The starting design is a nanobody modelled against a CRISPR-associated protein of the Csx3 family. All structures and binding effects described here are computed predictions, not laboratory measurements.

Target sequence: MKEDVLFELEEKEKYTILSFRMEKNLVPSALYNLSPPNVNTRKGLILNGRGPIWLYAFLVHFYHPTPFLAVYDPRVGAVVIASHVPEFRPGDVLDIYLGEG

Starting nanobody: AVQLQASGGGFVQPGGSLRLSCAASGFTFSTGTMGWFRQAPGKEREFVSYIQIALDLTYYADSVKGRFTISRDNSKNTVYLQMNSLRAEDTATYYCAKGDRPTRLRGEEDVDYWGQGTQVTVSS

Backbone model:
């Protein structure tokens, strides 16, 4: 089975970066067999990649059990979307550089 | 009351090093951001560096990258700025700053608390 979305994990001491990319334009049926990687659920997660809005929505929902979840926007930084810990809340911006995407 | 005490300024020759310290008191820090701004005579206060406390994320102005290192001591509520390879243009009053949120600390509008300045002078 050919992978439609390629995932790479980078573990940092206090958080994980999950990067993803696609070799081709992605269609919604790719979600039927999408199996995102397991992550350390004791660390916050930063999503980094270019993709359609519904892929991002899927991944945000899938990784909701992490302590905090942020999405990287190269024009802004890593924007916290959800948090289960008091240190972070939606709208906080983690000022990191992960490239243009 | 929250207080930020900056220290470690002084006179140094070009190419020299200094280490600034900023001790926070008045509450226990576990989150938020701390950092440094500087102001040279006749210029506006400008961002230098900050650290996001919970994740130890660091960020630097382009003019100081590779020469300055921000760090913290987990046990002392203190942030440090190690300044190496100092240049005449680094001469300024350096201000410690704190924001309550773990968000970027790049402009004066992001700062919730200011410390007193400490003078750094780089001259032959």
């Amino acid at each position: 089975m050919k992978e439609d979305v390629l995932f790479e994990l980078e573990e940092k001491e206090k958080y994980t970066i999950l990067s993803f990319r696609m070799e081709k334009n992605l269609v919604p049926s790719a979600l039927y067999n999408l199996s995102p990687p397991n992550v350390n659920t004791r660390k916050g997660l930063i999503l980094n990649g270019r993709g359609p809005i519904w892929l991002y929505a899927f991944l945000v929902h899938f990784y909701h059990p992490t302590p905090f979840l942020a999405v990287y926007d190269p024009r802004v930084g890593a924007v916290v979307i959800a948090s289960h810990v008091p240190e972070f809340r939606p709208g906080d911006v983690l000022d990191i550089y992960l490239g243009e995407g | 009351a929250v207080q930020l005490q900056a220290s470690g300024g002084g006179f140094v020759q070009p190419g020299g090093s200094l280490r600034l310290s900023c001790a926070a008191s008045g509450f226990t820090f576990s989150t938020g951001t701390m950092g440094w701004f500087r102001q040279a005579p006749g210029k506006e206060r400008e961002f230098v560096s900050y650290i996001q406390i919970a994740l130890d994320l660091t960020y630097y102005a382009d003019s100081v990258k590779g020469r300055f290192t921000i760090s913290r001591d987990n046990s002392k509520n203190t942030v440090y700025l190690q300044m190496n390879s100092l240049r005449a243009e680094d001469t300024a009053t350096y201000y410690c700053a704190k924001g309550d949120r773990p968000t970027r600390l790049r402009g004066e509008e992001d700062v919730d608390y200011w410390g007193q300045g400490t003078q750094v002078t780089v001259s032959s």

Numbering is sequential along each chain and follows no antibody scheme. In the binder's CDR1, T31 rests against target E87. In CDR2, L55 meets target K14 and an aromatic patch of Y15, F68 and F88, flanked by binder A54 and L57. CDR3 follows a target strand, where binder R101 forms a salt bridge with target D92 and binder T103 hydrogen-bonds to the backbone of target V93. Binder Y50, Y59, R104 and R106 gather around target D95.

This design is the current lead at the outset. All mutations are in the binder.

## Trial 1

T31N, Y50K and R101Q probably make a worse binder, by prediction. Y50K removes a hydrogen-bonding tyrosine from target D95, R101Q removes the charge paired with target D92, and T31N alters the contact with target E87. The variant has no reliable modelled position, so its new contacts are unknown. The starting design stays.

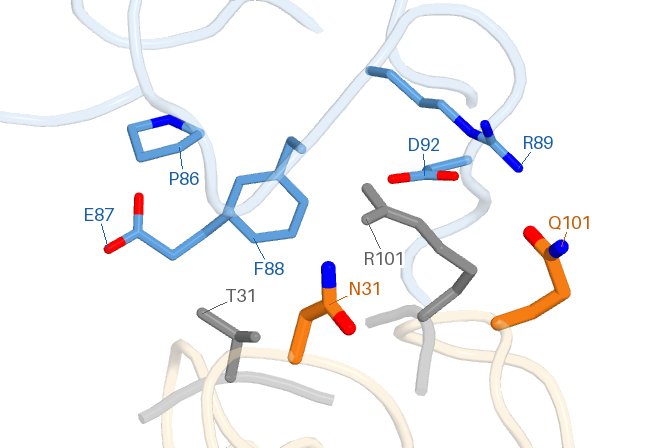
R101Q and T31N beside target E87, R89 and D92, with old side chains in gray, new ones in orange and target residues in blue. Throughout, dashed lines are the polar contacts of just the one model drawn; the description keeps to bonds found in a majority of the models.

## Trial 2

Y59R, R101Q, T103F and R104M seem to hurt predicted binding. The two CDR3 arginines form salt bridges with target D92 and D95, which neither glutamine nor methionine can supply. Lost charge pairing is a plausible cause, though the variant cannot be placed with confidence.

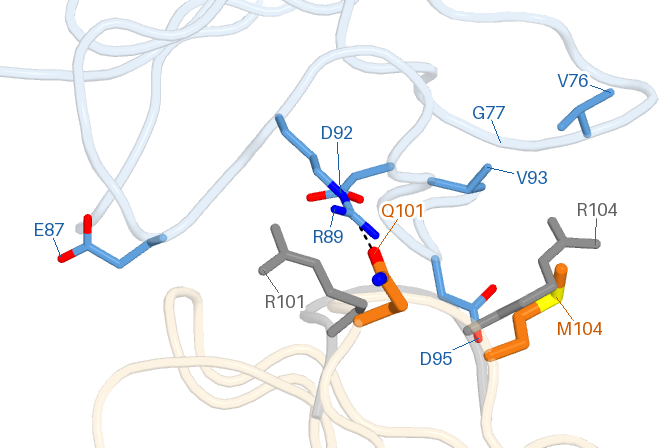
R101Q and R104M with target V76, D92, V93 and D95.

## Trial 3

With Y59R, P102R and R104N, the nanobody is predicted to associate less readily than the current lead. Binder P102 lies against target E87, F88 and D92, while binder Y59 and R104 both meet target D95. No dependable arrangement emerges, but exchanging a rigid proline for a long arginine may disturb both packing and loop shape.

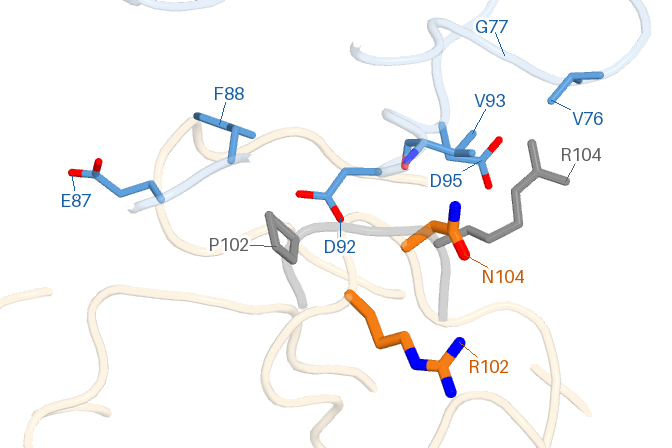
P102R and R104N, laid onto the earlier design's pose, with target E87, F88, D92 and D95.

## Trial 4

With T31I, T33N, D56G and T103N, predicted engagement with the target intensifies greatly. This variant becomes the current lead.

In CDR1, I31 keeps the contact with target E87 and also reaches P86, whose nonpolar ring suits isoleucine. Binder S30 gains a hydrogen bond to target E87, and both S30 and A54 now press against that glutamate. In CDR3, N103 retains the hydrogen bond to the backbone of target V93, while its packing shifts from D92 to V93. Binder position 33 has no stable contact before or after.

There are losses too. D56G gives up a salt bridge with target K14, binder L57 leaves target Y15, and binder R104 loses its backbone hydrogen bond with target V93. The closer fit around E87 may outweigh these, but no single mutation can take the credit.

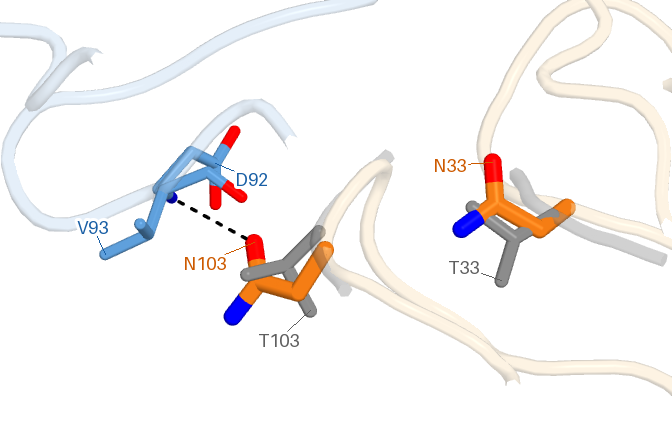
T103N and T33N with target D92 and V93.

## Trial 5

The binder bearing S30D, I31S and N103R is predicted to stick far worse than the current lead. D30 loses the hydrogen bond to target E87 and only grazes it, as might be expected of two negative charges. The small S31 no longer reaches target P86, and R103 brushes target V93 without bonding to its backbone.

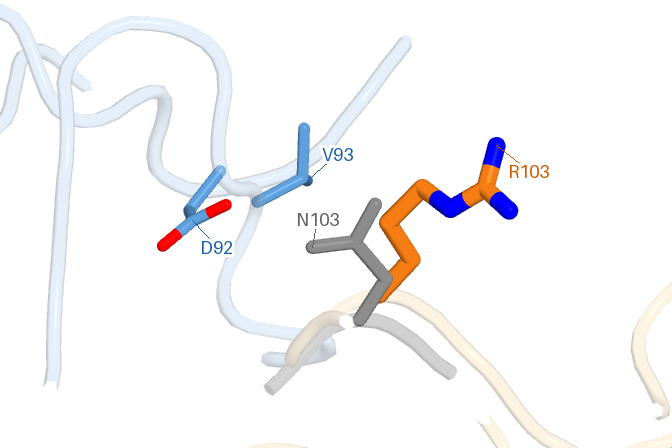
N103R with target D92 and V93.

## Trial 6

A54D, L55W, P102Q and N103F give what is probably a far worse binder in the prediction, with no trustworthy placement. Binder A54, L55 and P102 all touch target F88, and added charge, bulk and polarity may spoil the fit around that ring. Phenylalanine at 103 also has no side-chain group to hydrogen-bond with target V93.

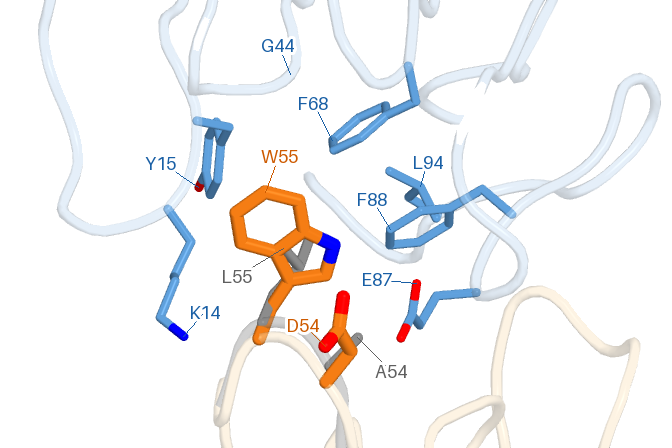
L55W and A54D, laid onto the earlier design's pose, with target Y15, F68, E87 and F88.

## Trial 7

I53L, G99K and R104K seem to help predicted binding, and all three are carried into the current lead. Binder positions 53 in CDR2 and 99 in CDR3 make no lasting target contact before or after. K104 lies against target D95 as the arginine does in the previous lead, keeping a positive charge beside that acid. The contacts do not explain the gain.

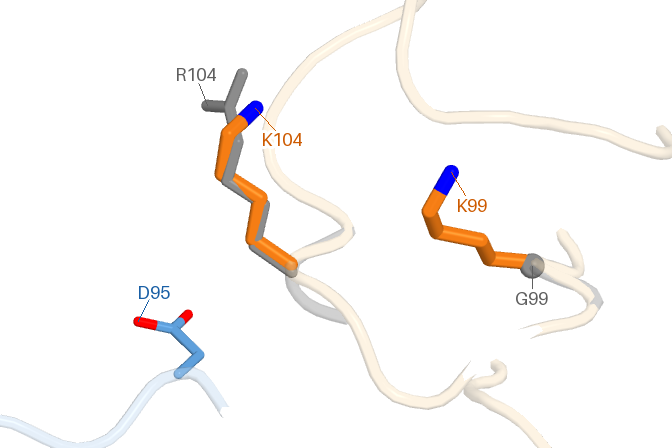
R104K and G99K with target D95.

## Trial 8

The S30A, L55D and Y59T variant is expected to associate far less readily than the current lead. Alanine lacks the hydroxyl that binder S30 offers target E87, and threonine may be too short to reach the backbone of target D95 as Y59 does. L55D would put a charge against the target's aromatic patch, where shedding water is costly. These are inferences, since the variant's position is uncertain.

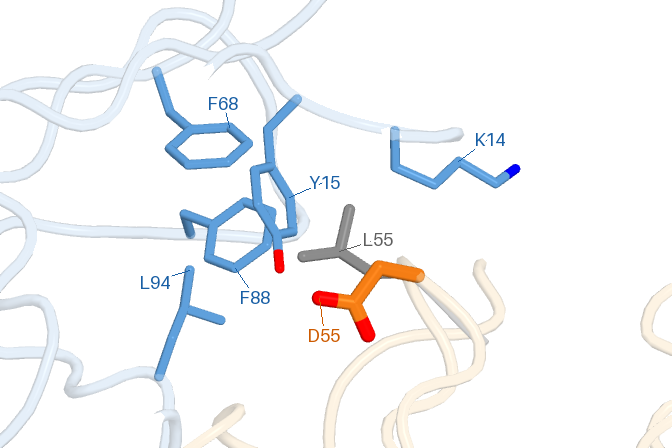
L55D with target Y15, F68 and F88.

## Trial 9

With I31E, Y59G, R101G and N103S, modelled engagement fades sharply, and no convincing complex forms. The glycines remove side chains that meet target D95 and D92. I31E would bring an acid beside target E87, and the shorter serine at 103 may fail to reach target V93.

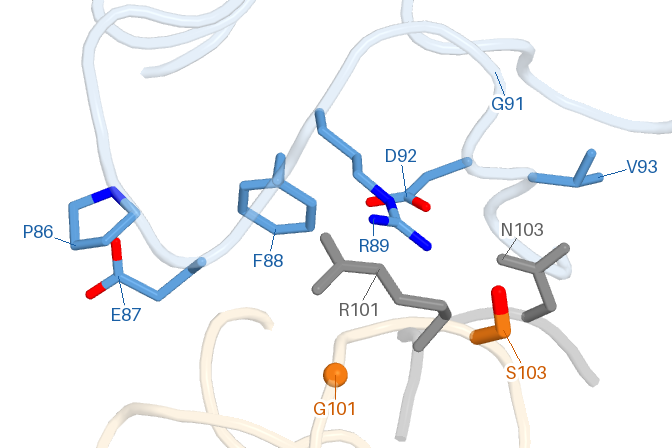
R101G and N103S with target R89, D92 and V93.

## Trial 10

The nanobody carrying Q52I, A54D and R101S is computed to stick far worse than the current lead. Binder Q52 only skims target F88 and L94, but A54 sits against target E87 and F88, unpromising neighbours for an aspartate. R101S removes the salt bridge to target D92. Without a reliable placement, the cause remains open.

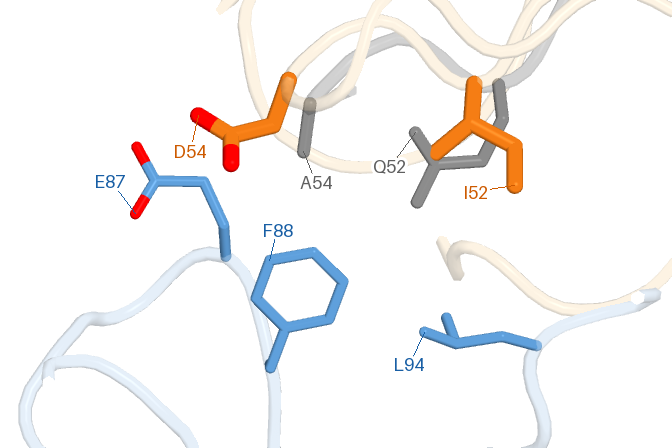
A54D and Q52I with target E87, F88 and L94.

## Trial 11

I31R, N103T and K104R are predicted to yield a far worse binder. R31 trades packing against target P86 for a hydrogen bond to its backbone, and binder S30 loses its packing against target E87. T103 keeps the hydrogen bond to target V93 but no longer nestles against D92 and V93, while R104 only grazes target V93 and D95. The new hydrogen bond apparently cannot offset looser packing.

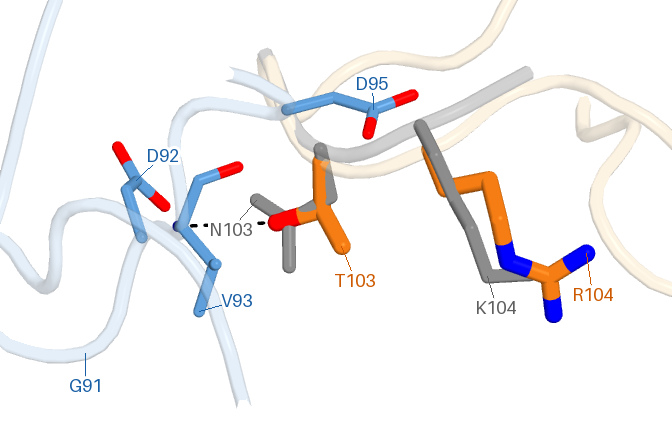
N103T and K104R with target D92, V93 and D95.

## Trial 12

Y59K, R101Q and P102Y seem to hurt modelled binding severely. They remove the tyrosine at target D95, the charge facing target D92 and the proline fitted against target F88, D92 and L94. A tyrosine may be too bulky for the proline's space, although the variant's contacts cannot be established.

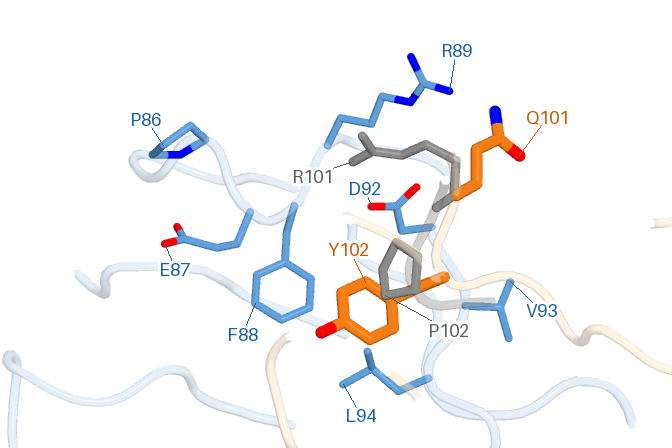
P102Y and R101Q with target F88, R89, D92 and L94.

## Trial 13

With S30Y, A54P, L55D and L57N, the binder is predicted to associate much less readily than the current lead, and its position is unresolved. Two CDR2 leucines become polar, plausibly sacrificing hydrophobic contact with the target's aromatic patch and I96. Proline at 54 could also distort the loop, and tyrosine at 30 may not fit beside target E87.

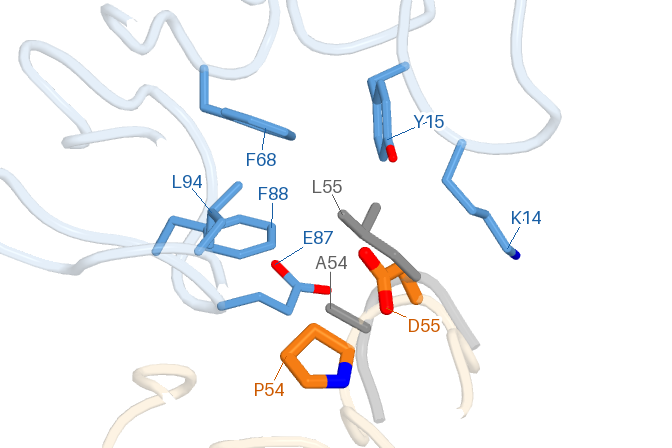
L55D and A54P with target Y15, F68, E87 and F88.

## Trial 14

For I31R, N103T, K104R and G107R, computed engagement falls off steeply. This repeats trial 11 with an added CDR3 arginine, which finds no steady partner. Binder L55 and L57 gain contacts with target K14 and Y15 respectively, and R104 rests against target D95. However, R31 misses target P86, S30 loses packing against target E87, and T103 keeps only its hydrogen bond. The packing losses shared by both trials are a plausible cause.

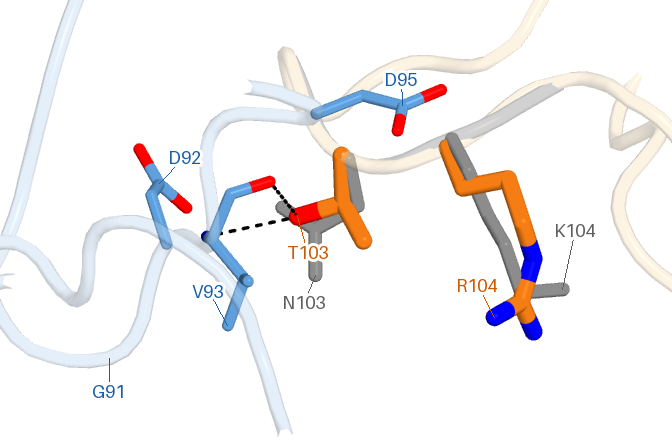
N103T and K104R with target G91, D92, V93 and D95.

## Trial 15

The binder bearing S30G, L53W and N103R is expected to stick far worse than the current lead. G30 loses target E87, and neighbouring I31 loses both P86 and E87. R103 bonds to the backbone of target G91 instead of V93, while W53 makes no stable contact. Binder L55 exchanges target Y15 for K14 and L94, and binder L57 picks up target Y15, a rearrangement that appears not to compensate for CDR1 letting go.

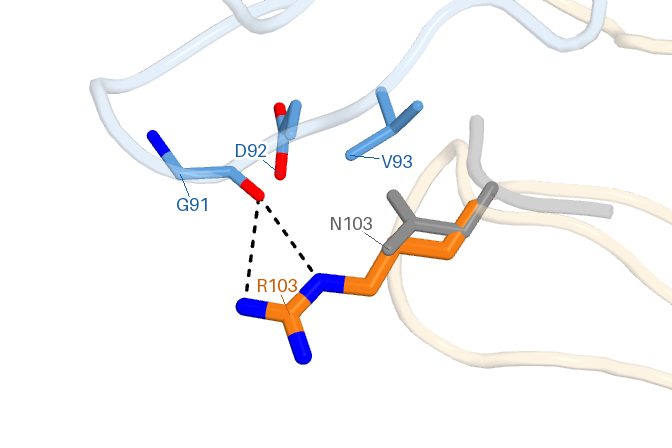
N103R with target G91, D92 and V93.

## Trial 16

S30Y, L57V, R101N and N103V probably make a far worse binder, according to the prediction. R101N forfeits the salt bridge to target D92, and valine at 103 cannot offer target V93 a side-chain hydrogen bond. L57V shortens the reach toward target I96, while S30Y adds bulk beside target E87. The modelled complex is too uncertain to show what replaces these contacts.

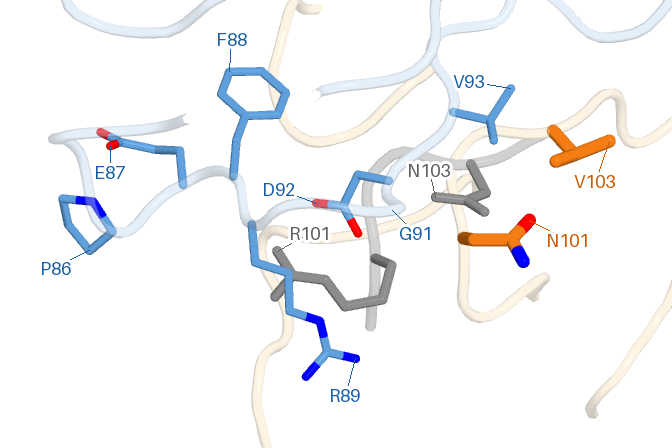
N103V and R101N with target R89, D92 and V93.

## What the predictions favor

The best design is the lead from trial 7, predicted to bind far better than the start. It carries T31I, T33N, I53L, D56G, G99K, T103N and R104K.

Final sequence: AVQLQASGGGFVQPGGSLRLSCAASGFTFSIGNMGWFRQAPGKEREFVSYIQLALGLTYYADSVKGRFTISRDNSKNTVYLQMNSLRAEDTATYYCAKKDRPNKLRGEEDVDYWGQGTQVTVSS

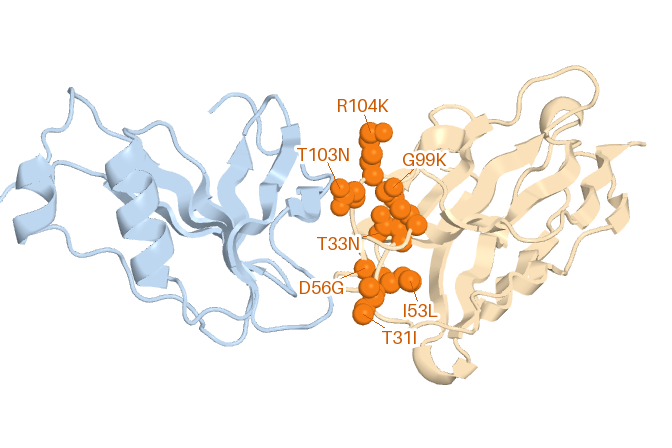
The whole final complex, with the target in pale blue, the binder in pale orange and side chains that differ from the start as orange spheres.

Because every trial combines mutations, preferences at single positions are inferences. In the binder's CDR1, the predictions favor a small hydrogen-bond donor, S30, for target E87 and a hydrophobic side chain, I31, against target P86. In CDR2, they favor small A54 beside target F88 and nonpolar L55 and L57 against the aromatic patch and target I96.

Along the target's acidic stretch, they favor positive and hydrogen-bonding side chains. Binder R101 pairs with target D92 despite the like charge of nearby target R89. Compact P102 fits against target F88 and L94, and N103 combines packing with a hydrogen bond to the backbone of target V93. Binder Y50, Y59, K104 and R106 surround target D95 with tyrosines and positive charge.

The changes to avoid, as far as these combinations show, are acids at binder positions 30, 31, 54 and 55, arginine at 31 or 103, loss of the charge at 101, and replacement of Y59 or P102.